# Fitting a nanobody to tRNA pseudouridine synthase B

An exposed phenylalanine, with histidines close by, marks a patch of strands and loops on tRNA pseudouridine synthase B from Thermoflavifilum. A nanobody is modelled against this patch and altered by mutation. All structures and changes in binding described here come from computation, not experiment.

Target sequence: MEQLSQSFVEGALLLVDKPLGWTSFDVVNKLKKLTRTKVGHSGTLDPLATGLLICCTGKKTRELARLQGLTKVYAAVFRLGATSPSDDLETEPVQQRPYEFIHEALLQETAKQFLGMQQQIPPKFAAIKKHGVPLYRHARRGVEVDVEPRTIQILRFEIVSVHLPFVHVEITCSSGTYIRALARDFGKKLGCGAYLFALRRLAIGPYRVEQARTIFEWENYIRQALNQLPDASS

Starting nanobody: QVQLQESGGGLVQAGGSLRLSCKASGINIRPYYMTWYRQAPGKERELVALITNNGRSDTVDSVKGRFTISRDNVQNTVYLEMNNLKPEDTAVYYCNAIDFTNLRFYWGQGTQVTVSS

Backbone model:
Amino acid sequence: MEQLSQSFVEGALLLVDKPLGWTSFDVVNKLKKLTRTKVGHSGTLDPLATGLLICCTGKKTRELARLQGLTKVYAAVFRLGATSPSDDLETEPVQQRPYEFIHEALLQETAKQFLGMQQQIPPKFAAIKKHGVPLYRHARRGVEVDVEPRTIQILRFEIVSVHLPFVHVEITCSSGTYIRALARDFGKKLGCGAYLFALRRLAIGPYRVEQARTIFEWENYIRQALNQLPDASS
Amino acid sequence: QVQLQESGGGLVQAGGSLRLSCKASGINIRPYYMTWYRQAPGKERELVALITNNGRSDTVDSVKGRFTISRDNVQNTVYLEMNNLKPEDTAVYYCNAIDFTNLRFYWGQGTQVTVSS
């Protein structure tokens, strides 16, 4: 029966748990091949991030702008005492500084200073386009590109656990917030530097990562559903 | 259940050597960053060494040149080779695995290292 493939054309919302190392476009391209429909996503996750990526197929892609605007929840690990040019592990950490005297009370005090509305300078290797080209392509071979600050809101910034130099945090924030930049700015405020060591998106609005399937589970589900349909034209 | 089990600790004279092992069960360590931490009496737990999933290693300055972290993904085991031991290296040593996918930290129960002068 063609009913399932027409369901993807009419539109479906797919909650995906993005694996480490995949780009958001890798997920979209995989889903396009599996569903043979138009597919888009509701907000980029960096390759070194995992967790919730909402994808829409067919006519449901009209929902992407609304989904992109929703509040996000992240779990993250900041690595104190070094920085990186990309503000994460895509580049080698540099500028080692002492961190051993940083206490949990100072961490909590510092996190409170990031609550609310503020301006955030995006990471230099961000996917934001400037002159029609994403920033990460402008940053090729050390060429700097000036980026405009962006208004963000941090609704919650909780210190979950501390195992220096690693600090595990949970953050609730507005769309367009860069957790890589937050790690950088947090480390700067502390005086020791930091970069984003690990990142997982736990939620987008009412949608939670516990409701998601991995891309491999989606593949199995879609293939099984399509293979069970009889071919009335043959 | 995930379990990290450290072994190889003990009493050693200053200048001596020890090799710590951390055997994992319930997980495959291959995709994980593995670390060693230590906690001396009356002090906070501190990072000693880290090895990435690709085998890149690093040690903190106080043990650089004396300690080496390595991994054997086939045996599901991480090692800390400790040479030229000093009394200030006396601590409980803990193995840790960092799960990037789920942002979980798995800890062992620790092994005591005591360095006499």

Residues are numbered sequentially along each chain, not by an antibody scheme. The phenylalanine is the target's Phe166, and the nanobody surrounds it with Leu50 from CDR2 and Ile98 and Phe105 from CDR3. Each design is made from and compared with the current lead, initially the starting nanobody.

## The strand surface from Ala75 to Arg200

The first design carries L103F in CDR3, where leucine lies against the target's Ala75, Ala76, Ala198, Leu199 and Arg200. The mutation is predicted to impair binding. Phenylalanine keeps these partners and adds Val77 and His168, but the binder's Ile98, Phe100 and Phe105 each give up a partner, suggesting that the ring crowds its neighbours.

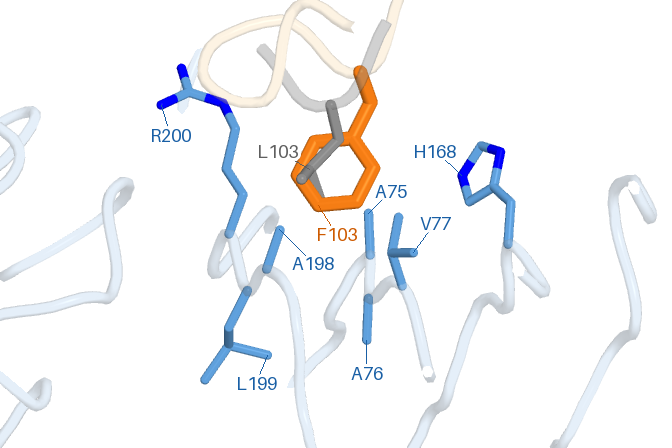
L103F is shown near target Ala75, Val77 and His168, with the old side chain gray, the new one orange and target residues blue. Here and below, any dashes link polar atoms that lie close in one sampled model; a bond that most other predictions lack is treated as absent in the text.

I98T changes a CDR3 isoleucine that touches the target's Phe166 and Phe197. This design is expected to be a far weaker binder. No reliable bound arrangement emerges, perhaps because a smaller, hydroxyl-bearing side chain covers the aromatic rings poorly.

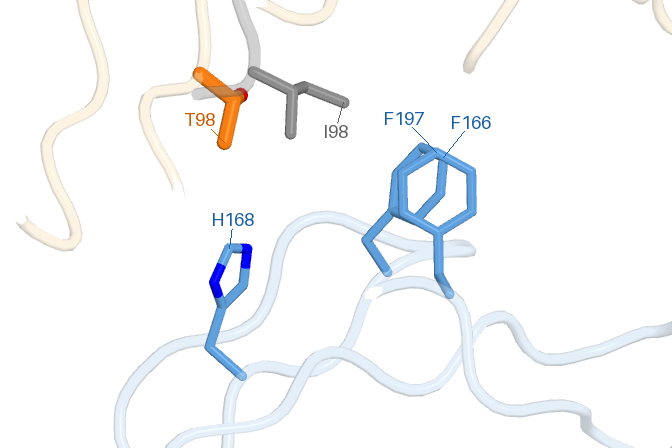
I98T is shown with target Phe166, His168 and Phe197.

In CDR1, Y33R replaces a tyrosine resting on the target's Leu89 and Phe197. Predicted binding is greatly impaired. Arginine still meets Phe197 and hydrogen-bonds to its backbone, but the nanobody shifts, separating its Ile98 from target Phe166 and its Phe100 from target Leu20 and Phe197. The new bond apparently cannot repay the disturbed packing.

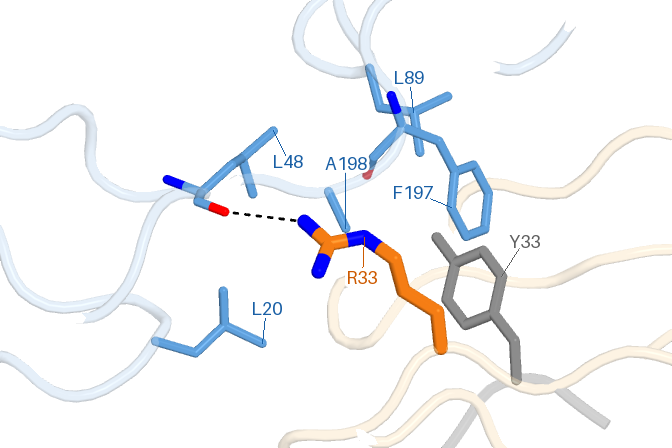
Y33R is shown with target Leu20, Leu89 and Phe197.

L103Q puts an amide in place of the leucine that spans the target's Ala75, Ala76 and Ala198 through Arg200. A much weaker binder is expected, and the complex cannot be modelled with confidence. Glutamine probably sheds water here without finding hydrogen bonds in return.

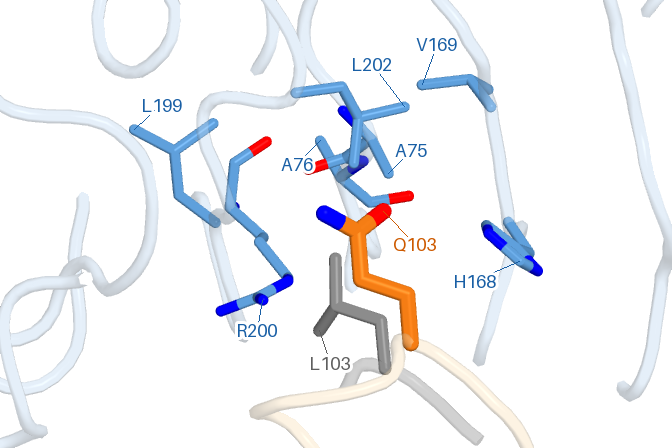
L103Q is laid onto the earlier design's pose, near target Ala75, Leu199 and Arg200.

L103V shortens the same leucine, on the same stretch of strands. The mutation is predicted to improve binding, and this design becomes the current lead. Valine retains the target's Ala75, Ala76, Leu199 and Arg200 while releasing Ala198. A compact hydrophobic group seems to fit more comfortably, even though it reaches less of the target.

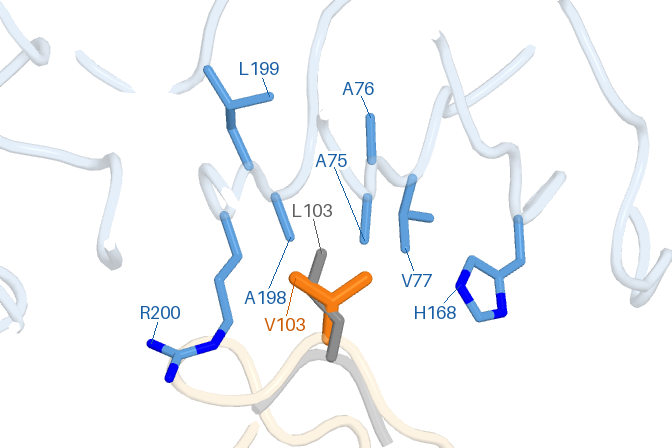
L103V is shown with target Ala75, Ala76, Leu199 and Arg200.

The next design pairs Y33F with V103N. In the current lead, Tyr33 touches target Phe197, and Val103 has the partners just described. Together the mutations are predicted to impair binding severely, leaving no dependable pose. Asparagine may suffer as glutamine does, but its effect cannot be separated from the loss of the tyrosine hydroxyl.

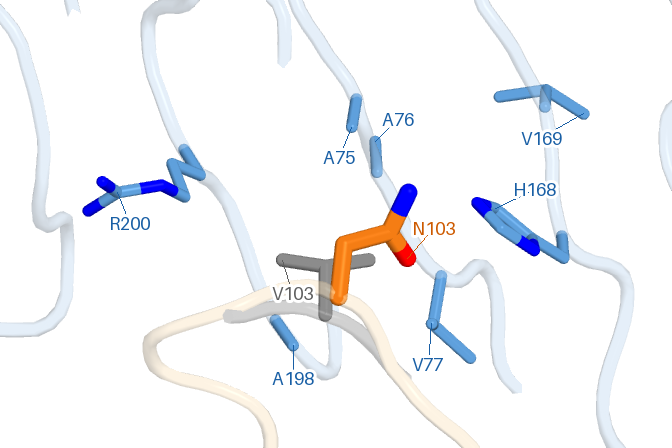
V103N is laid onto the earlier design's pose, near target Ala75, Ala76 and Arg200.

## CDR3 between Phe197 and His168

N102D places a negative charge where the binder's Asn102 only grazes the target's Arg200. The design is expected to be a weaker binder. Aspartate remains at the fringe of Arg200 and forms no salt bridge, while binder Tyr33 regains target Leu89. These contacts do not explain the decline.

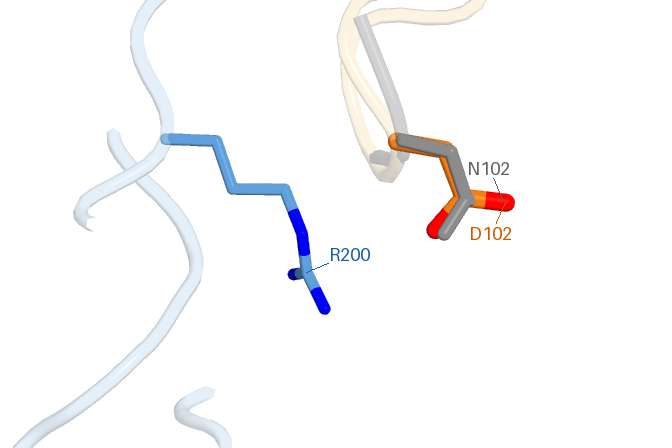
N102D is shown beside target Arg200.

F100D and F105R together exchange CDR3 rings for charged groups. Phe100 lies on the target's Leu89, Phe197 and Ala198, and Phe105 on its Val77, His163, Phe166 and His168. The prediction is a far weaker binder with no trustworthy placement. Burying charge on these largely nonpolar surfaces is a plausible cost, though either mutation or both could be responsible.

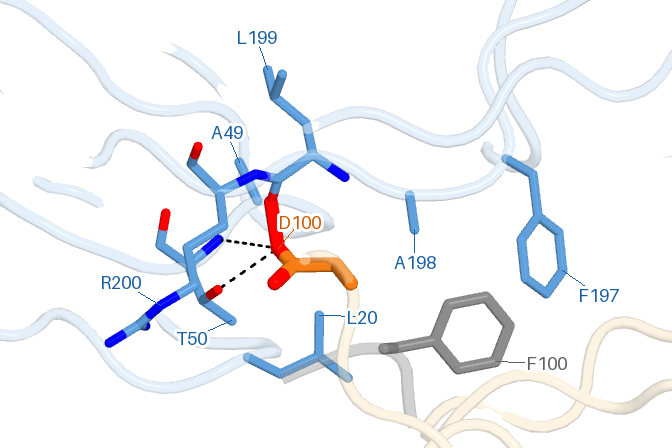
F100D is shown with target Leu20, Phe197 and Ala198.

F105N changes only the ring that sits among the target's Val77, His163, Phe166 and His168. It is predicted to impair binding sharply. Asparagine touches His168 and hydrogen-bonds to it but loses the other partners, so a polar link appears to be a poor substitute for broad aromatic packing.

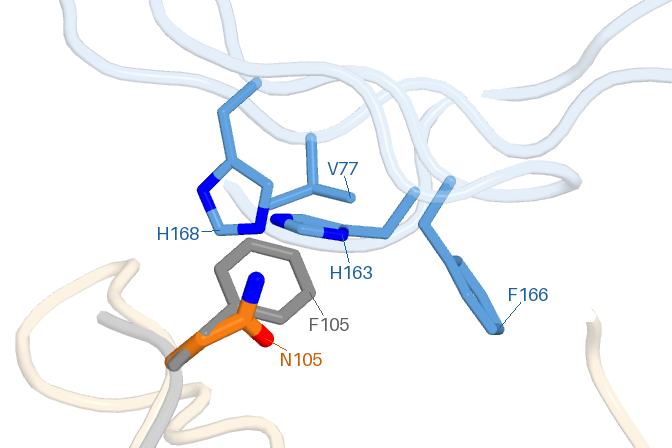
F105N is shown with target Val77, His163, Phe166 and His168.

V103P introduces proline where valine meets the target's Ala75, Ala76, Leu199 and Arg200. The expected result is a much weaker binder. Proline touches only Ala198 and Arg200, and binder Phe105 parts from target His168. Although small and nonpolar, proline restricts the backbone and may bend the loop away from its fit.

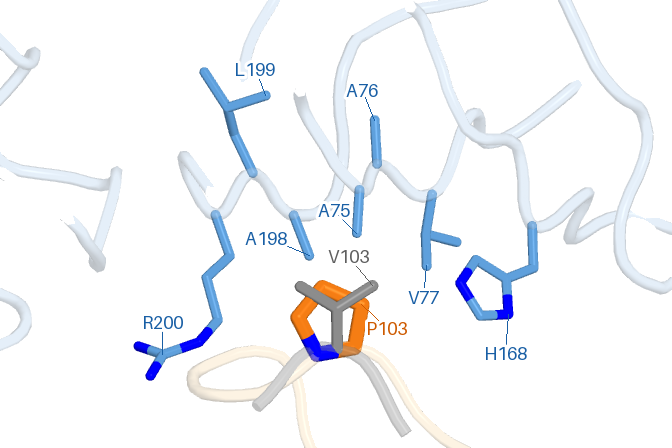
V103P is shown with target Ala75, Ala76, Ala198 and Arg200.

## The target loops at Thr50 and Glu92

Another design combines R56K in CDR2 with T101A in CDR3. Arg56 forms a salt bridge with target Glu92, and Thr101 has backbone hydrogen bonds with target Thr50 and Arg200. The pair is predicted to improve binding, and both mutations join L103V in the current lead. Lysine preserves the salt bridge, alanine keeps the bond to Thr50 but not Arg200, and binder Val103 now reaches target Ala198. CDR3 may settle more easily, but neither mutation can be credited alone.

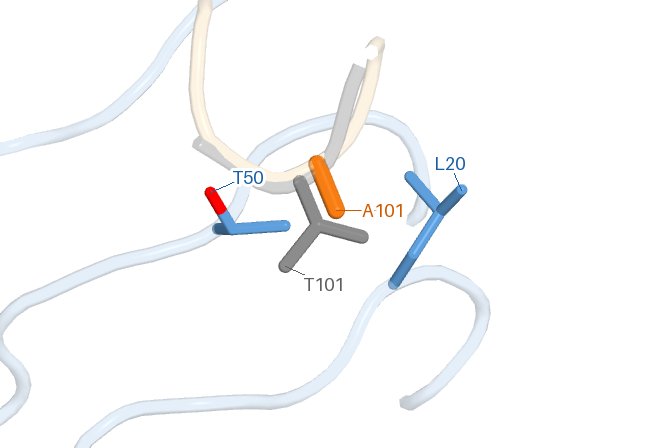
T101A is shown with target Leu20 and Thr50.

## Around Phe166 and Phe197

L50I moves the branch point of the CDR2 side chain that leans on target Phe166. Predicted binding is essentially unchanged, and the current lead keeps leucine. Isoleucine meets the same ring, which suggests that either aliphatic shape serves.

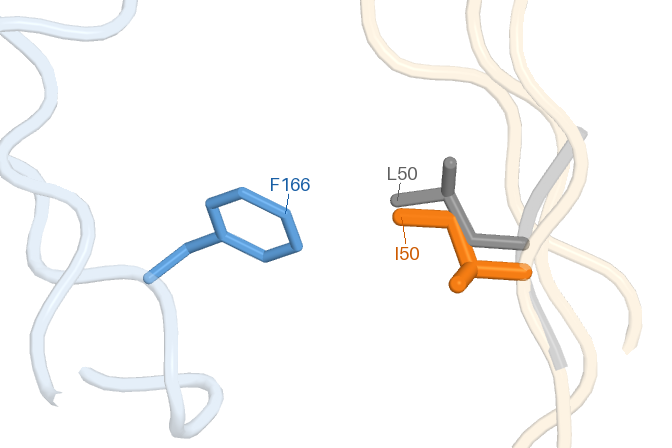
L50I is shown beside target Phe166.

F105T substitutes threonine for the ring contacting the target's Val77, His163, Phe166 and His168. This design is expected to be a far weaker binder. Threonine scarcely reaches His168, and binder Phe100 loses target Leu89. As with asparagine, the side chain is probably too short and polar to replace the ring.

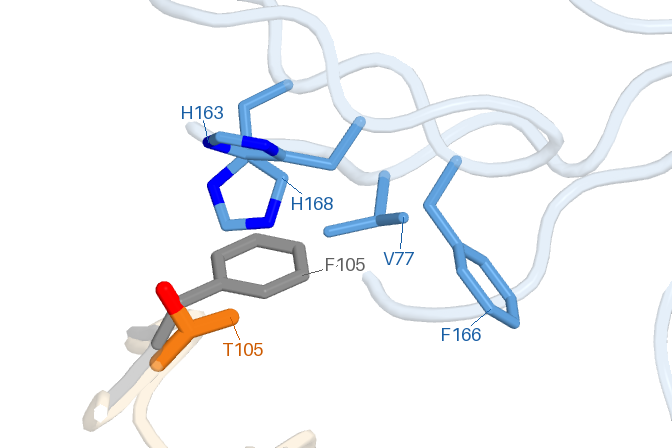
F105T is shown with target Val77, His163, Phe166 and His168.

F100R replaces a ring that, in the current lead, touches the target's Leu20, Leu89, Phe197 and Ala198. A stronger binder is expected, and this design takes over as the current lead. Arginine keeps only Phe197 and Ala198, while binder Val103 loses target Ala198, Leu199 and Arg200. The long side chain may pack while leaving its charge in water, but the contacts do not account for the gain.

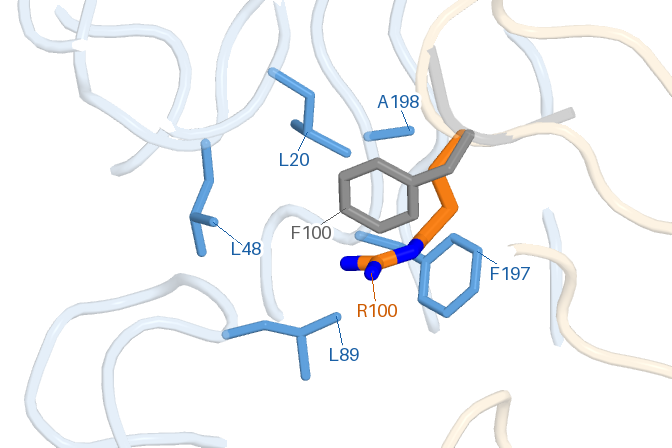
F100R is shown with target Leu20, Leu89, Phe197 and Ala198.

## The whole interface

The best design overall carries R56K, F100R, T101A and L103V. It is expected to be a far stronger binder than the starting nanobody, and its interface is modelled with confidence.

Final nanobody: QVQLQESGGGLVQAGGSLRLSCKASGINIRPYYMTWYRQAPGKERELVALITNNGKSDTVDSVKGRFTISRDNVQNTVYLEMNNLKPEDTAVYYCNAIDRANVRFYWGQGTQVTVSS

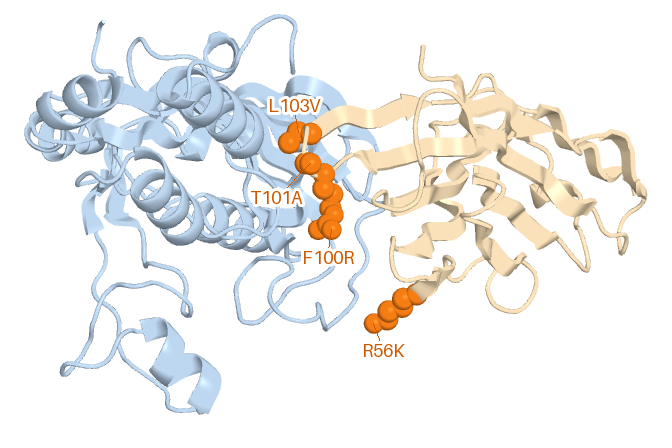
The final complex is shown with the target pale blue, the binder pale orange and the side chains that differ from the start as orange spheres.

The predictions favor a hydrophobic core over the target's Phe166 and Phe197, built from the binder's Ile98, a broad ring at position 105, leucine or isoleucine at 50, and tyrosine in preference to arginine at 33. Binder position 103 fares best with compact, nonpolar valine near target Ala75.

Around this core, the models favor arginine at binder position 100, and lysine at 56 together with alanine at 101, preserving the links to target Glu92 and Thr50. The framework's Tyr37, Leu47 and Trp107 meet the target from His163 to Pro165, although no mutation tests their importance.

The predictions argue against small polar side chains at binder positions 98 and 105, against phenylalanine, amides or proline at 103, and against aspartate at 102. On this surface, they favor keeping the core packed over trading that packing for a new hydrogen bond.